The target was a VOC domain-containing protein. Its site combined an aromatic stretch of sheet with neighbouring helices and acidic loops, and the binder was a nanobody. Every structure, gain, loss and tie described here was computed, not measured.

Target sequence: MADYFTHFSCLLDVGTPENAARALDLYNRLSEAGASEEPPSEGFLLSIQPEHGGTQLWMHDDVTGDPERLIQFVKRCATEFGLSGRWGFQYANTCSKPRLDGFGGGAHVLDLATGETVDWIYTDGWLDQTLSDEGGPL

Starting nanobody: QVQLQESGGGLVQAGGSLRLSCVASGRTSSIYENVWFRQAPGKERKFVAAIMGGLTGYAESVKGRFTISRDNAKNTVHLQMNSLKPEDTAVYYCHSRSRYDHGHYWGKGTQVTVSS

Here is the predicted structure of the unmutated complex.
Amino acid sequence: MADYFTHFSCLLDVGTPENAARALDLYNRLSEAGASEEPPSEGFLLSIQPEHGGTQLWMHDDVTGDPERLIQFVKRCATEFGLSGRWGFQYANTCSKPRLDGFGGGAHVLDLATGETVDWIYTDGWLDQTLSDEGGPL
Amino acid sequence: QVQLQESGGGLVQAGGSLRLSCVASGRTSSIYENVWFRQAPGKERKFVAAIMGGLTGYAESVKGRFTISRDNAKNTVHLQMNSLKPEDTAVYYCHSRSRYDHGHYWGKGTQVTVSS
């Protein structure tokens, strides 16, 4: 039986150690609420990195992850802590067996102040456009 | 475990607008990514637009004319298509990925025909 996976590992700077503690508290509350969902999930693991004054959150999957929950969490942090600048991450899609549709991924960048997309590289889309001479990147 | 059904296609004059919908049923809470593709007669299926976590991406040929959105309460993804051109004529397919499923999910497609 084939299984599909999504992997990511990224950092978010929340500006202060107090914001990092608040972000961890928010994450724990969301994890508790998500445990009763179908399927149950927070969709990623989070830890506060001690480097750089304790303001950075490391967010990553465990076997597989939910990049939608990751994005939603980052947007919520940005709003609640007044973050600005750009944030992004990349993700990989894989499969336990070799399949034509078993590999892919992309990268997102968003504007933290607005929550809007700066750019999204979707590898299937980029490949399609580049092979067909339809113009620039996604 | 997820079923997708497109609707909203039809015949429209160039310059007109259509709004496509893709309704998901089944284990919809596991869906994290939604994509529209299109396939013109005699051509390969091509990427149109994608949405994940409220973030969006578009093929260059549709930027500024098409808008993808998702209504989580209704498990529905929309594609608003404005300023339609004859080259937008295609069957439009809804696609989703589930974080806990074993595959890709596709709708059966909806025909969009843009007349000059």

Numbering runs sequentially along each chain. Edited residues always belong to the binder, and the residues they touch to the target. The parent sequence means the best design so far.

The opening round put phenylalanine in place of Ser29, aspartate in place of Glu33 and glycine in place of His102. Ser29 had hydrogen-bonded to the Glu38 backbone, while Glu33 skimmed the aromatic sheet and His102 grazed Tyr4. Predicted binding was greatly reduced, and no reliable complex emerged to show why.

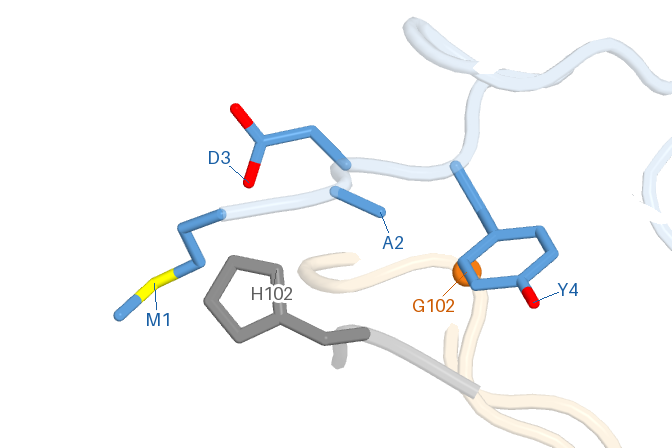
Glycine (orange) in place of His102 (gray), overlaid on the parent pose near target Asp3 and Tyr4 (blue). Here and below, any dashes link polar atoms that lie close in one sampled model; some don't hold up in repeat predictions, and the text doesn't count them.

Round two placed leucine at Gly54, tryptophan at Thr56 and glutamine at Asp101. Gly54 had brushed Lys75, Asp101 had brushed Tyr4, and Thr56's backbone had hydrogen-bonded to Thr117. The variant ranked far lower and could not be positioned with confidence, perhaps because the added bulk crowded CDR2.

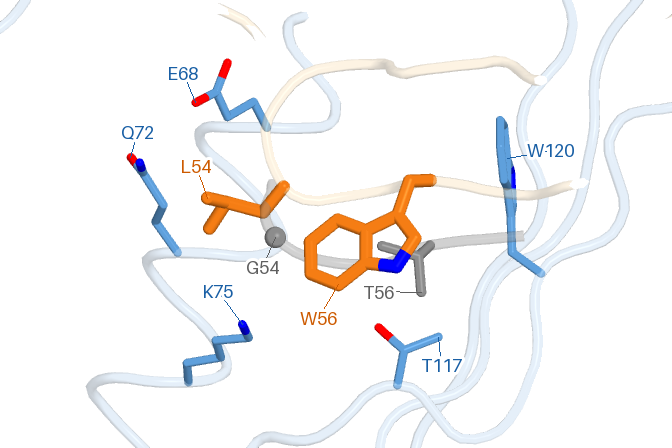
Leucine and tryptophan in place of Gly54 and Thr56, near target Lys75, Thr117 and Trp120.

Next came leucine in place of Ser29, asparagine in place of His102 and histidine in place of Arg99, which had salt-bridged Asp66. This was predicted to be very damaging. No convincing pose remained; mostly neutral histidine probably could not sustain the charge pair.

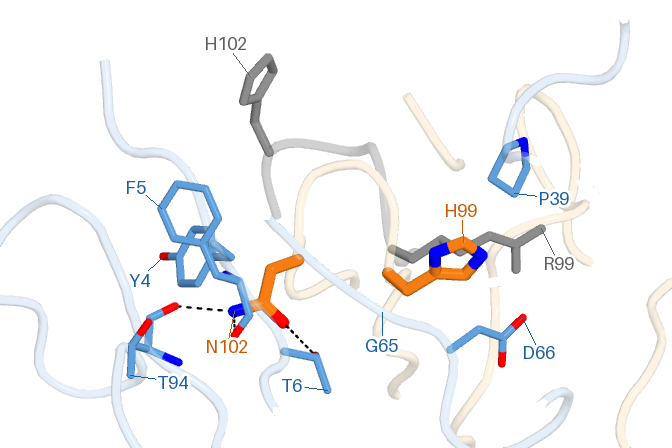
Histidine and asparagine in place of Arg99 and His102, near target Asp66 and Tyr4.

Round four put proline in place of Leu55 and serine in place of His104. Leucine had rested against Ile71, Lys75, His108, Leu110 and Thr117, and histidine against Tyr4 and target Asp101. Predicted binding improved, and this became the parent sequence. Proline retained Ile71 and His108, serine retained Tyr4, and binder Tyr32 and Phe47 gained packing. The benefit may have come from the interface resettling.

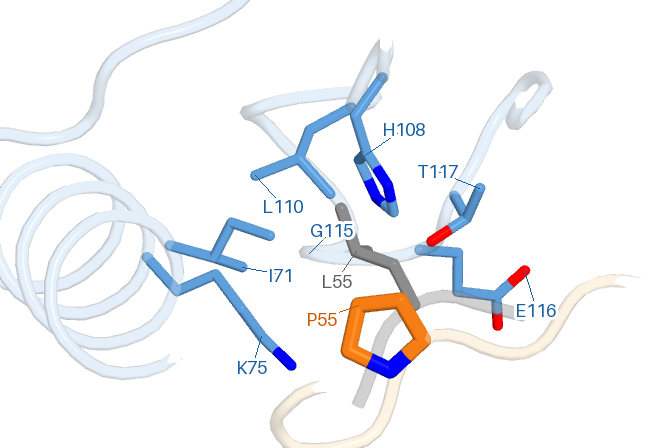
Proline in place of Leu55, near target Ile71 and His108.

Round five introduced aspartate at Arg27, lysine at Ile51 and isoleucine at Arg99. The arginines had paired with Glu38 and Asp66 respectively, while Ile51 scarcely reached Trp120. The model judged binding far less likely and found no dependable arrangement. Losing both salt bridges to acidic loops was a plausible cause.

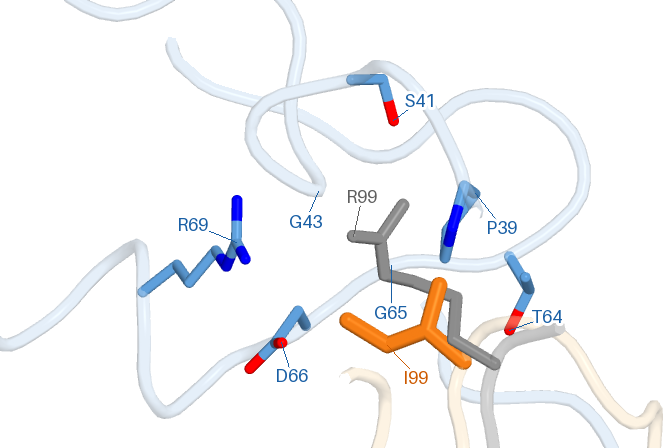
Isoleucine in place of Arg99, overlaid on the parent pose near target Ser41 and Asp66.

Histidine in place of Tyr32 then accompanied valine at Pro55 and proline at Ser104. Tyrosine had hydrogen-bonded to Thr6 and lain against Asp66 and Pro67. The design ranked lower. Histidine preserved those contacts and proline still met Tyr4, but valine left Ile71 and binder Arg27 lost its salt bridge, which may have contributed.

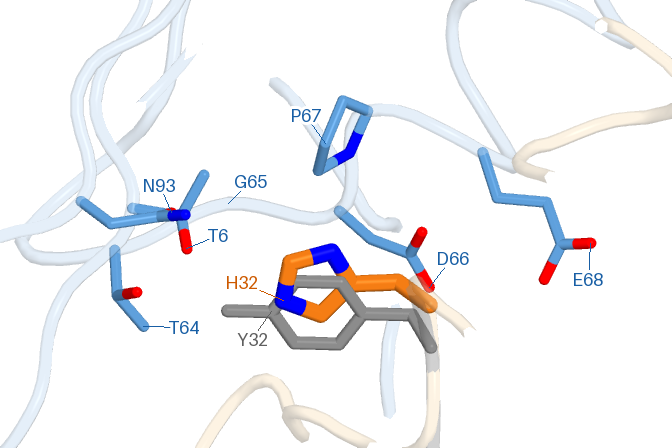
Histidine in place of Tyr32, near target Thr6, Asp66 and Pro67.

Round seven put serine at Gly53, tyrosine at Arg99 and aspartate at Ser104. Glycine had skirted the Lys75 helix, arginine had engaged Ser41 and Asp66, and serine had touched Tyr4. Predicted binding fell sharply, leaving the pose uncertain. The missing arginine was again a suspect.

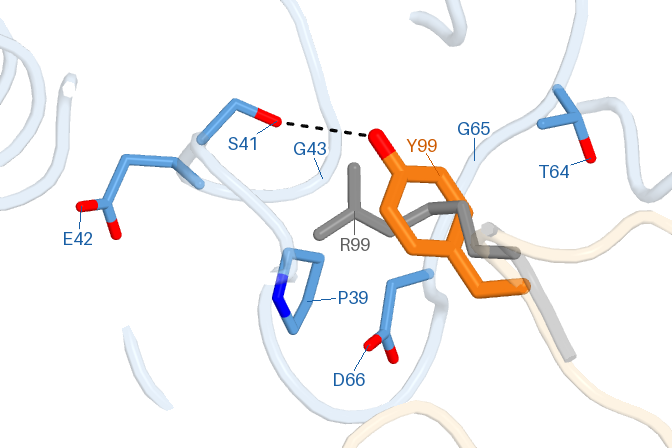
Tyrosine in place of Arg99, near target Ser41 and Asp66.

Phenylalanine in place of Arg27, the partner of Glu38, came with glutamine at Ser29 and lysine at Ile51, both then marginal contacts. The variant was predicted to bind worse. Glutamine and lysine stayed peripheral, and the ring leaned on Glu38, probably a poor exchange for a complementary charge.

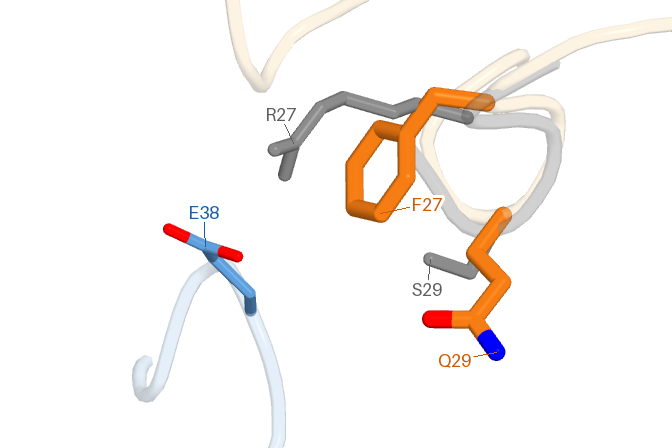
Phenylalanine and glutamine in place of Arg27 and Ser29, near target Glu38.

Round nine tried serine in place of Asp101, which had grazed Asp3, and phenylalanine in place of Ser104, beside Tyr4. It ranked much lower, with no trustworthy complex. The rigid ring may not have fitted there.

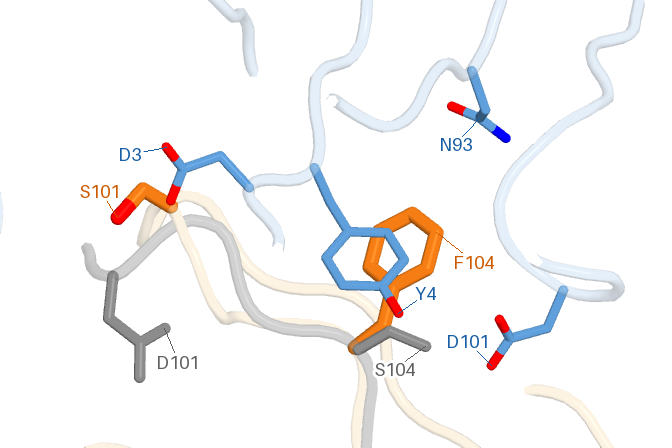
Serine and phenylalanine in place of binder Asp101 and Ser104, near target Asp3 and Tyr4.

The following round placed asparagine at the salt-bridging Arg27, serine at the well-packed Tyr32 and alanine at the peripheral Asp101. Predicted binding was reduced. Asparagine hydrogen-bonded to the Glu38 backbone, and serine kept Asp66 but lost Thr6 and Pro67. Both shorter side chains appeared to be only partial substitutes.

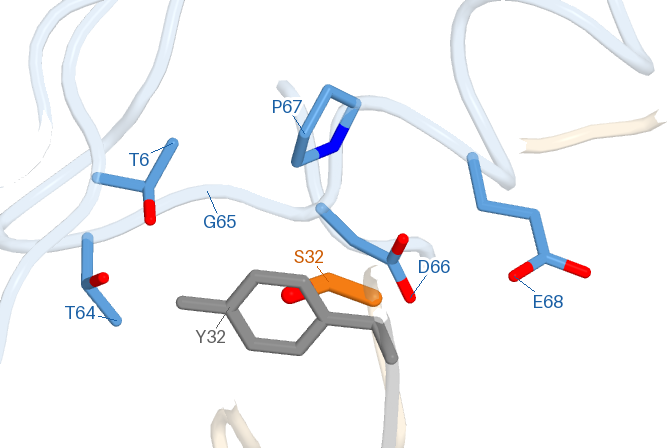
Serine in place of Tyr32, near target Thr6, Asp66 and Pro67.

Asparagine in place of Arg27 returned with isoleucine at Glu33 and methionine at Thr56. Glu33 had hydrogen-bonded to Asn93 and rested on Tyr122; Thr56 had grazed Trp120. The set was predicted to be severely damaging. All three new residues made only glancing contact, suggesting that nothing compensated for the lost polar interactions.

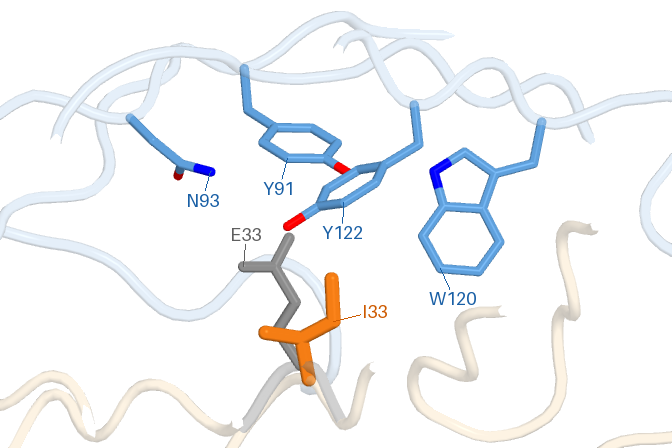
Isoleucine in place of Glu33, near target Asn93 and Tyr122.

Round twelve put arginine at Glu33, serine at Gly57, which had skimmed Trp120, and lysine at Arg99. By the model, binding was far less likely, and placement was unreliable. Reversing the charge beside target Asn93 could have been responsible, as could lysine's inability to reproduce arginine's spread of hydrogen bonds.

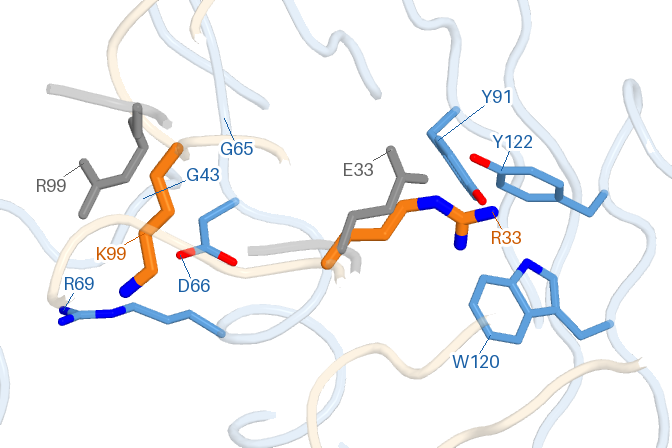
Lysine and arginine in place of Arg99 and Glu33, overlaid on the parent pose near target Asp66 and Tyr122.

Threonine in place of Pro55, which had touched Ile71 and His108, was paired with isoleucine in place of Ser104, beside Tyr4. Predicted binding was essentially unchanged, and the parent sequence stayed. Threonine hydrogen-bonded to His108 and met Leu110 and Thr117, while isoleucine kept Tyr4. Both positions seemed to allow some variety.

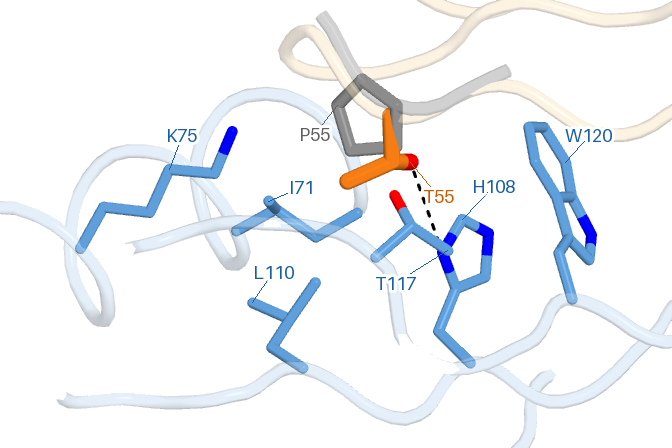
Threonine in place of Pro55, near target His108, Leu110 and Thr117.

Round fourteen combined arginine in place of Tyr32, the partner of Thr6, with threonine at Ser104. It ranked far lower. Threonine kept Tyr4, and arginine salt-bridged Asp66 but abandoned Thr6 and Pro67. A new charge pair apparently could not replace the aromatic ring's fit.

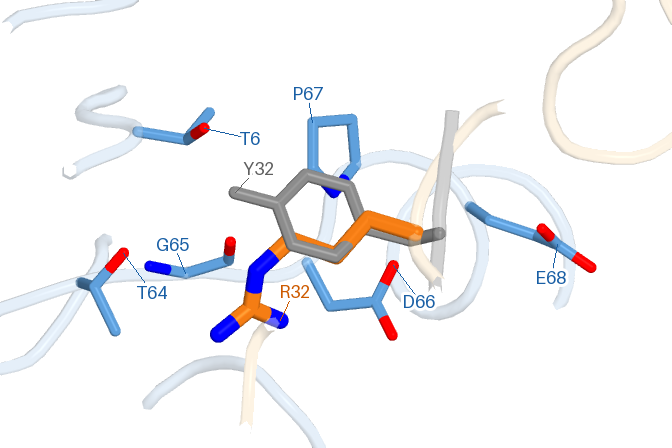
Arginine in place of Tyr32, near target Thr6, Asp66 and Pro67.

Next, aspartate stood in place of Glu33, glycine in place of Pro55 and tyrosine in place of His102. In the parent sequence, histidine had contacted Asp3, Phe5 and Thr64 and shared a backbone hydrogen bond with Tyr4. The edits were predicted to be advantageous and were carried forward. Tyrosine kept those contacts and added Val63, aspartate still bonded Asn93, and glycine touched little. Binder Gly53 and Arg97 gained hydrogen bonds to Lys75 and target Gly102. The larger ring and a more flexible CDR2 may both have helped.

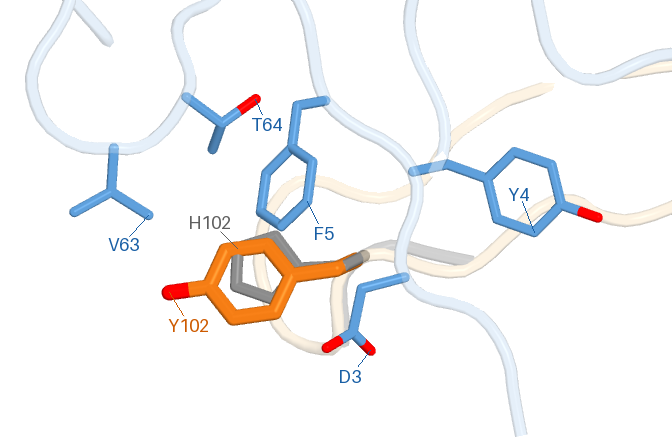
Tyrosine in place of His102, near target Phe5, Val63 and Thr64.

Round sixteen put histidine at the salt-bridging Arg27 and asparagine at Arg97, which had lain against Tyr4 and Asn93 and hydrogen-bonded to the target backbone at Phe5, Thr94 and Gly102. Predicted binding dropped steeply. Histidine merely touched Glu38, asparagine held no lasting contact, and binder Asp33 lost its bond to Asn93. Asparagine was probably too short to support that network.

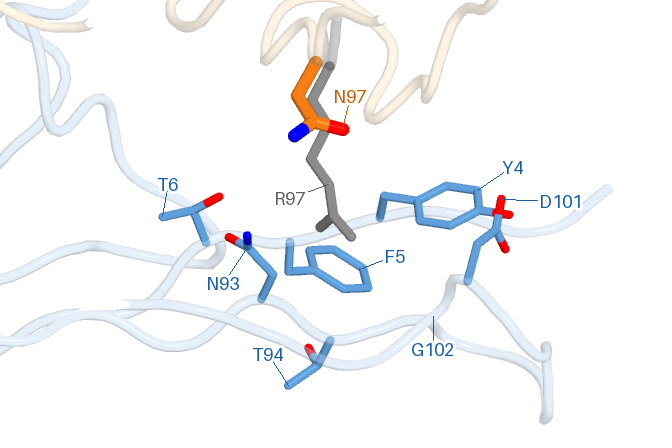
Asparagine in place of Arg97, near target Phe5, Thr94 and Gly102.

Lysine in place of Met52 came with isoleucine in place of Tyr100. Methionine had nestled among Pro67, Glu68, Ile71, Tyr91 and Trp120, and tyrosine against Glu38 and Pro39. The variant was predicted to bind much worse and lacked a credible pose. Burying a charge in a largely hydrophobic pocket was the likely cost.

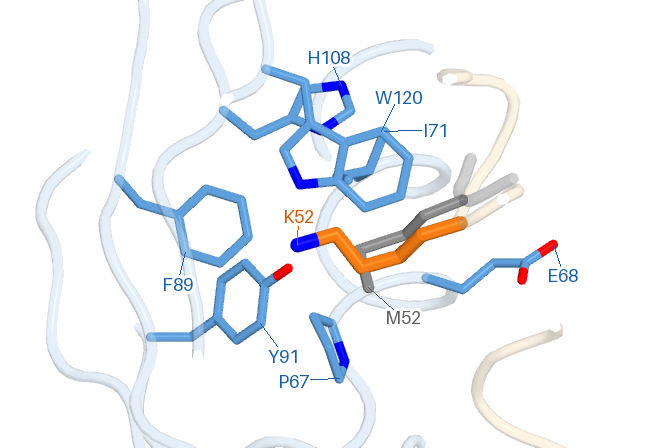
Lysine in place of Met52, overlaid on the parent pose near target Ile71, Tyr91 and Trp120.

Round eighteen placed glutamine at Ser29, leucine at Gly57 and alanine at Tyr100. Serine had bonded the Glu38 backbone, glycine had hardly reached Trp120, and tyrosine had covered Glu38 and Pro39. The design ranked higher and was kept. Leucine lay across Trp120 and Tyr122, glutamine met Glu37 and bonded Arg69 through its own backbone, and alanine retained Pro39. Covering the aromatic patch plausibly helped, though no edit was tested alone.

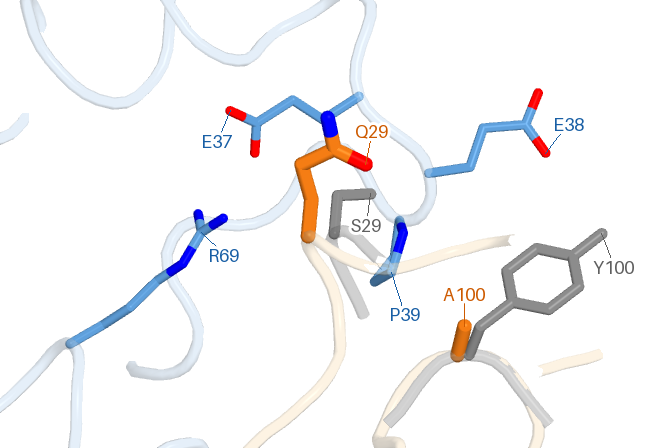
Glutamine and alanine in place of Ser29 and Tyr100, near target Glu37, Pro39 and Arg69.

This design, carrying the edits of rounds four, fifteen and eighteen, was the best overall and was predicted to bind far better than the start.

Final nanobody: QVQLQESGGGLVQAGGSLRLSCVASGRTQSIYDNVWFRQAPGKERKFVAAIMGGGTLYAESVKGRFTISRDNAKNTVHLQMNSLKPEDTAVYYCHSRSRADYGSYWGKGTQVTVSS

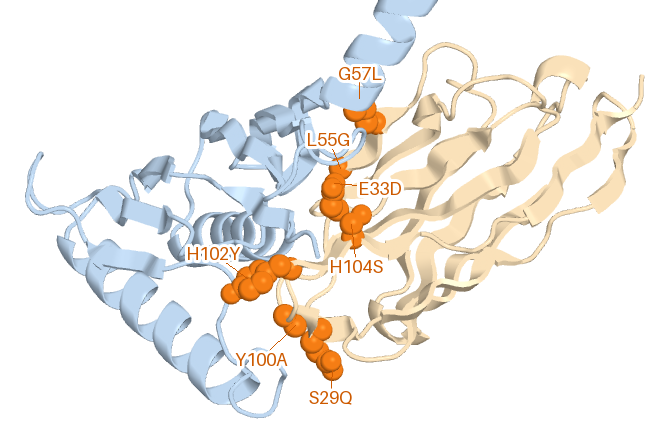
The final complex, with the target pale blue, the binder pale orange and side chains differing from the start as orange spheres.

The predictions favored three binder arginines: Arg27 and Arg99 facing target Glu38 and Asp66, and Arg97 reaching the target backbone. They also favored Tyr32 against Thr6 and Pro67, an acidic residue at 33 bonding Asn93, and hydrophobic Met52 in the pocket by Trp120. Leucine at 57 and tyrosine at 102 extended the packing, while positions 55, 100 and 104 could be small. Because edits always came in groups, these preferences remained inferences. The changes to avoid appeared to be removing those arginines, replacing Tyr32, putting a charge at 52, and perhaps adding bulk at 54 or 56.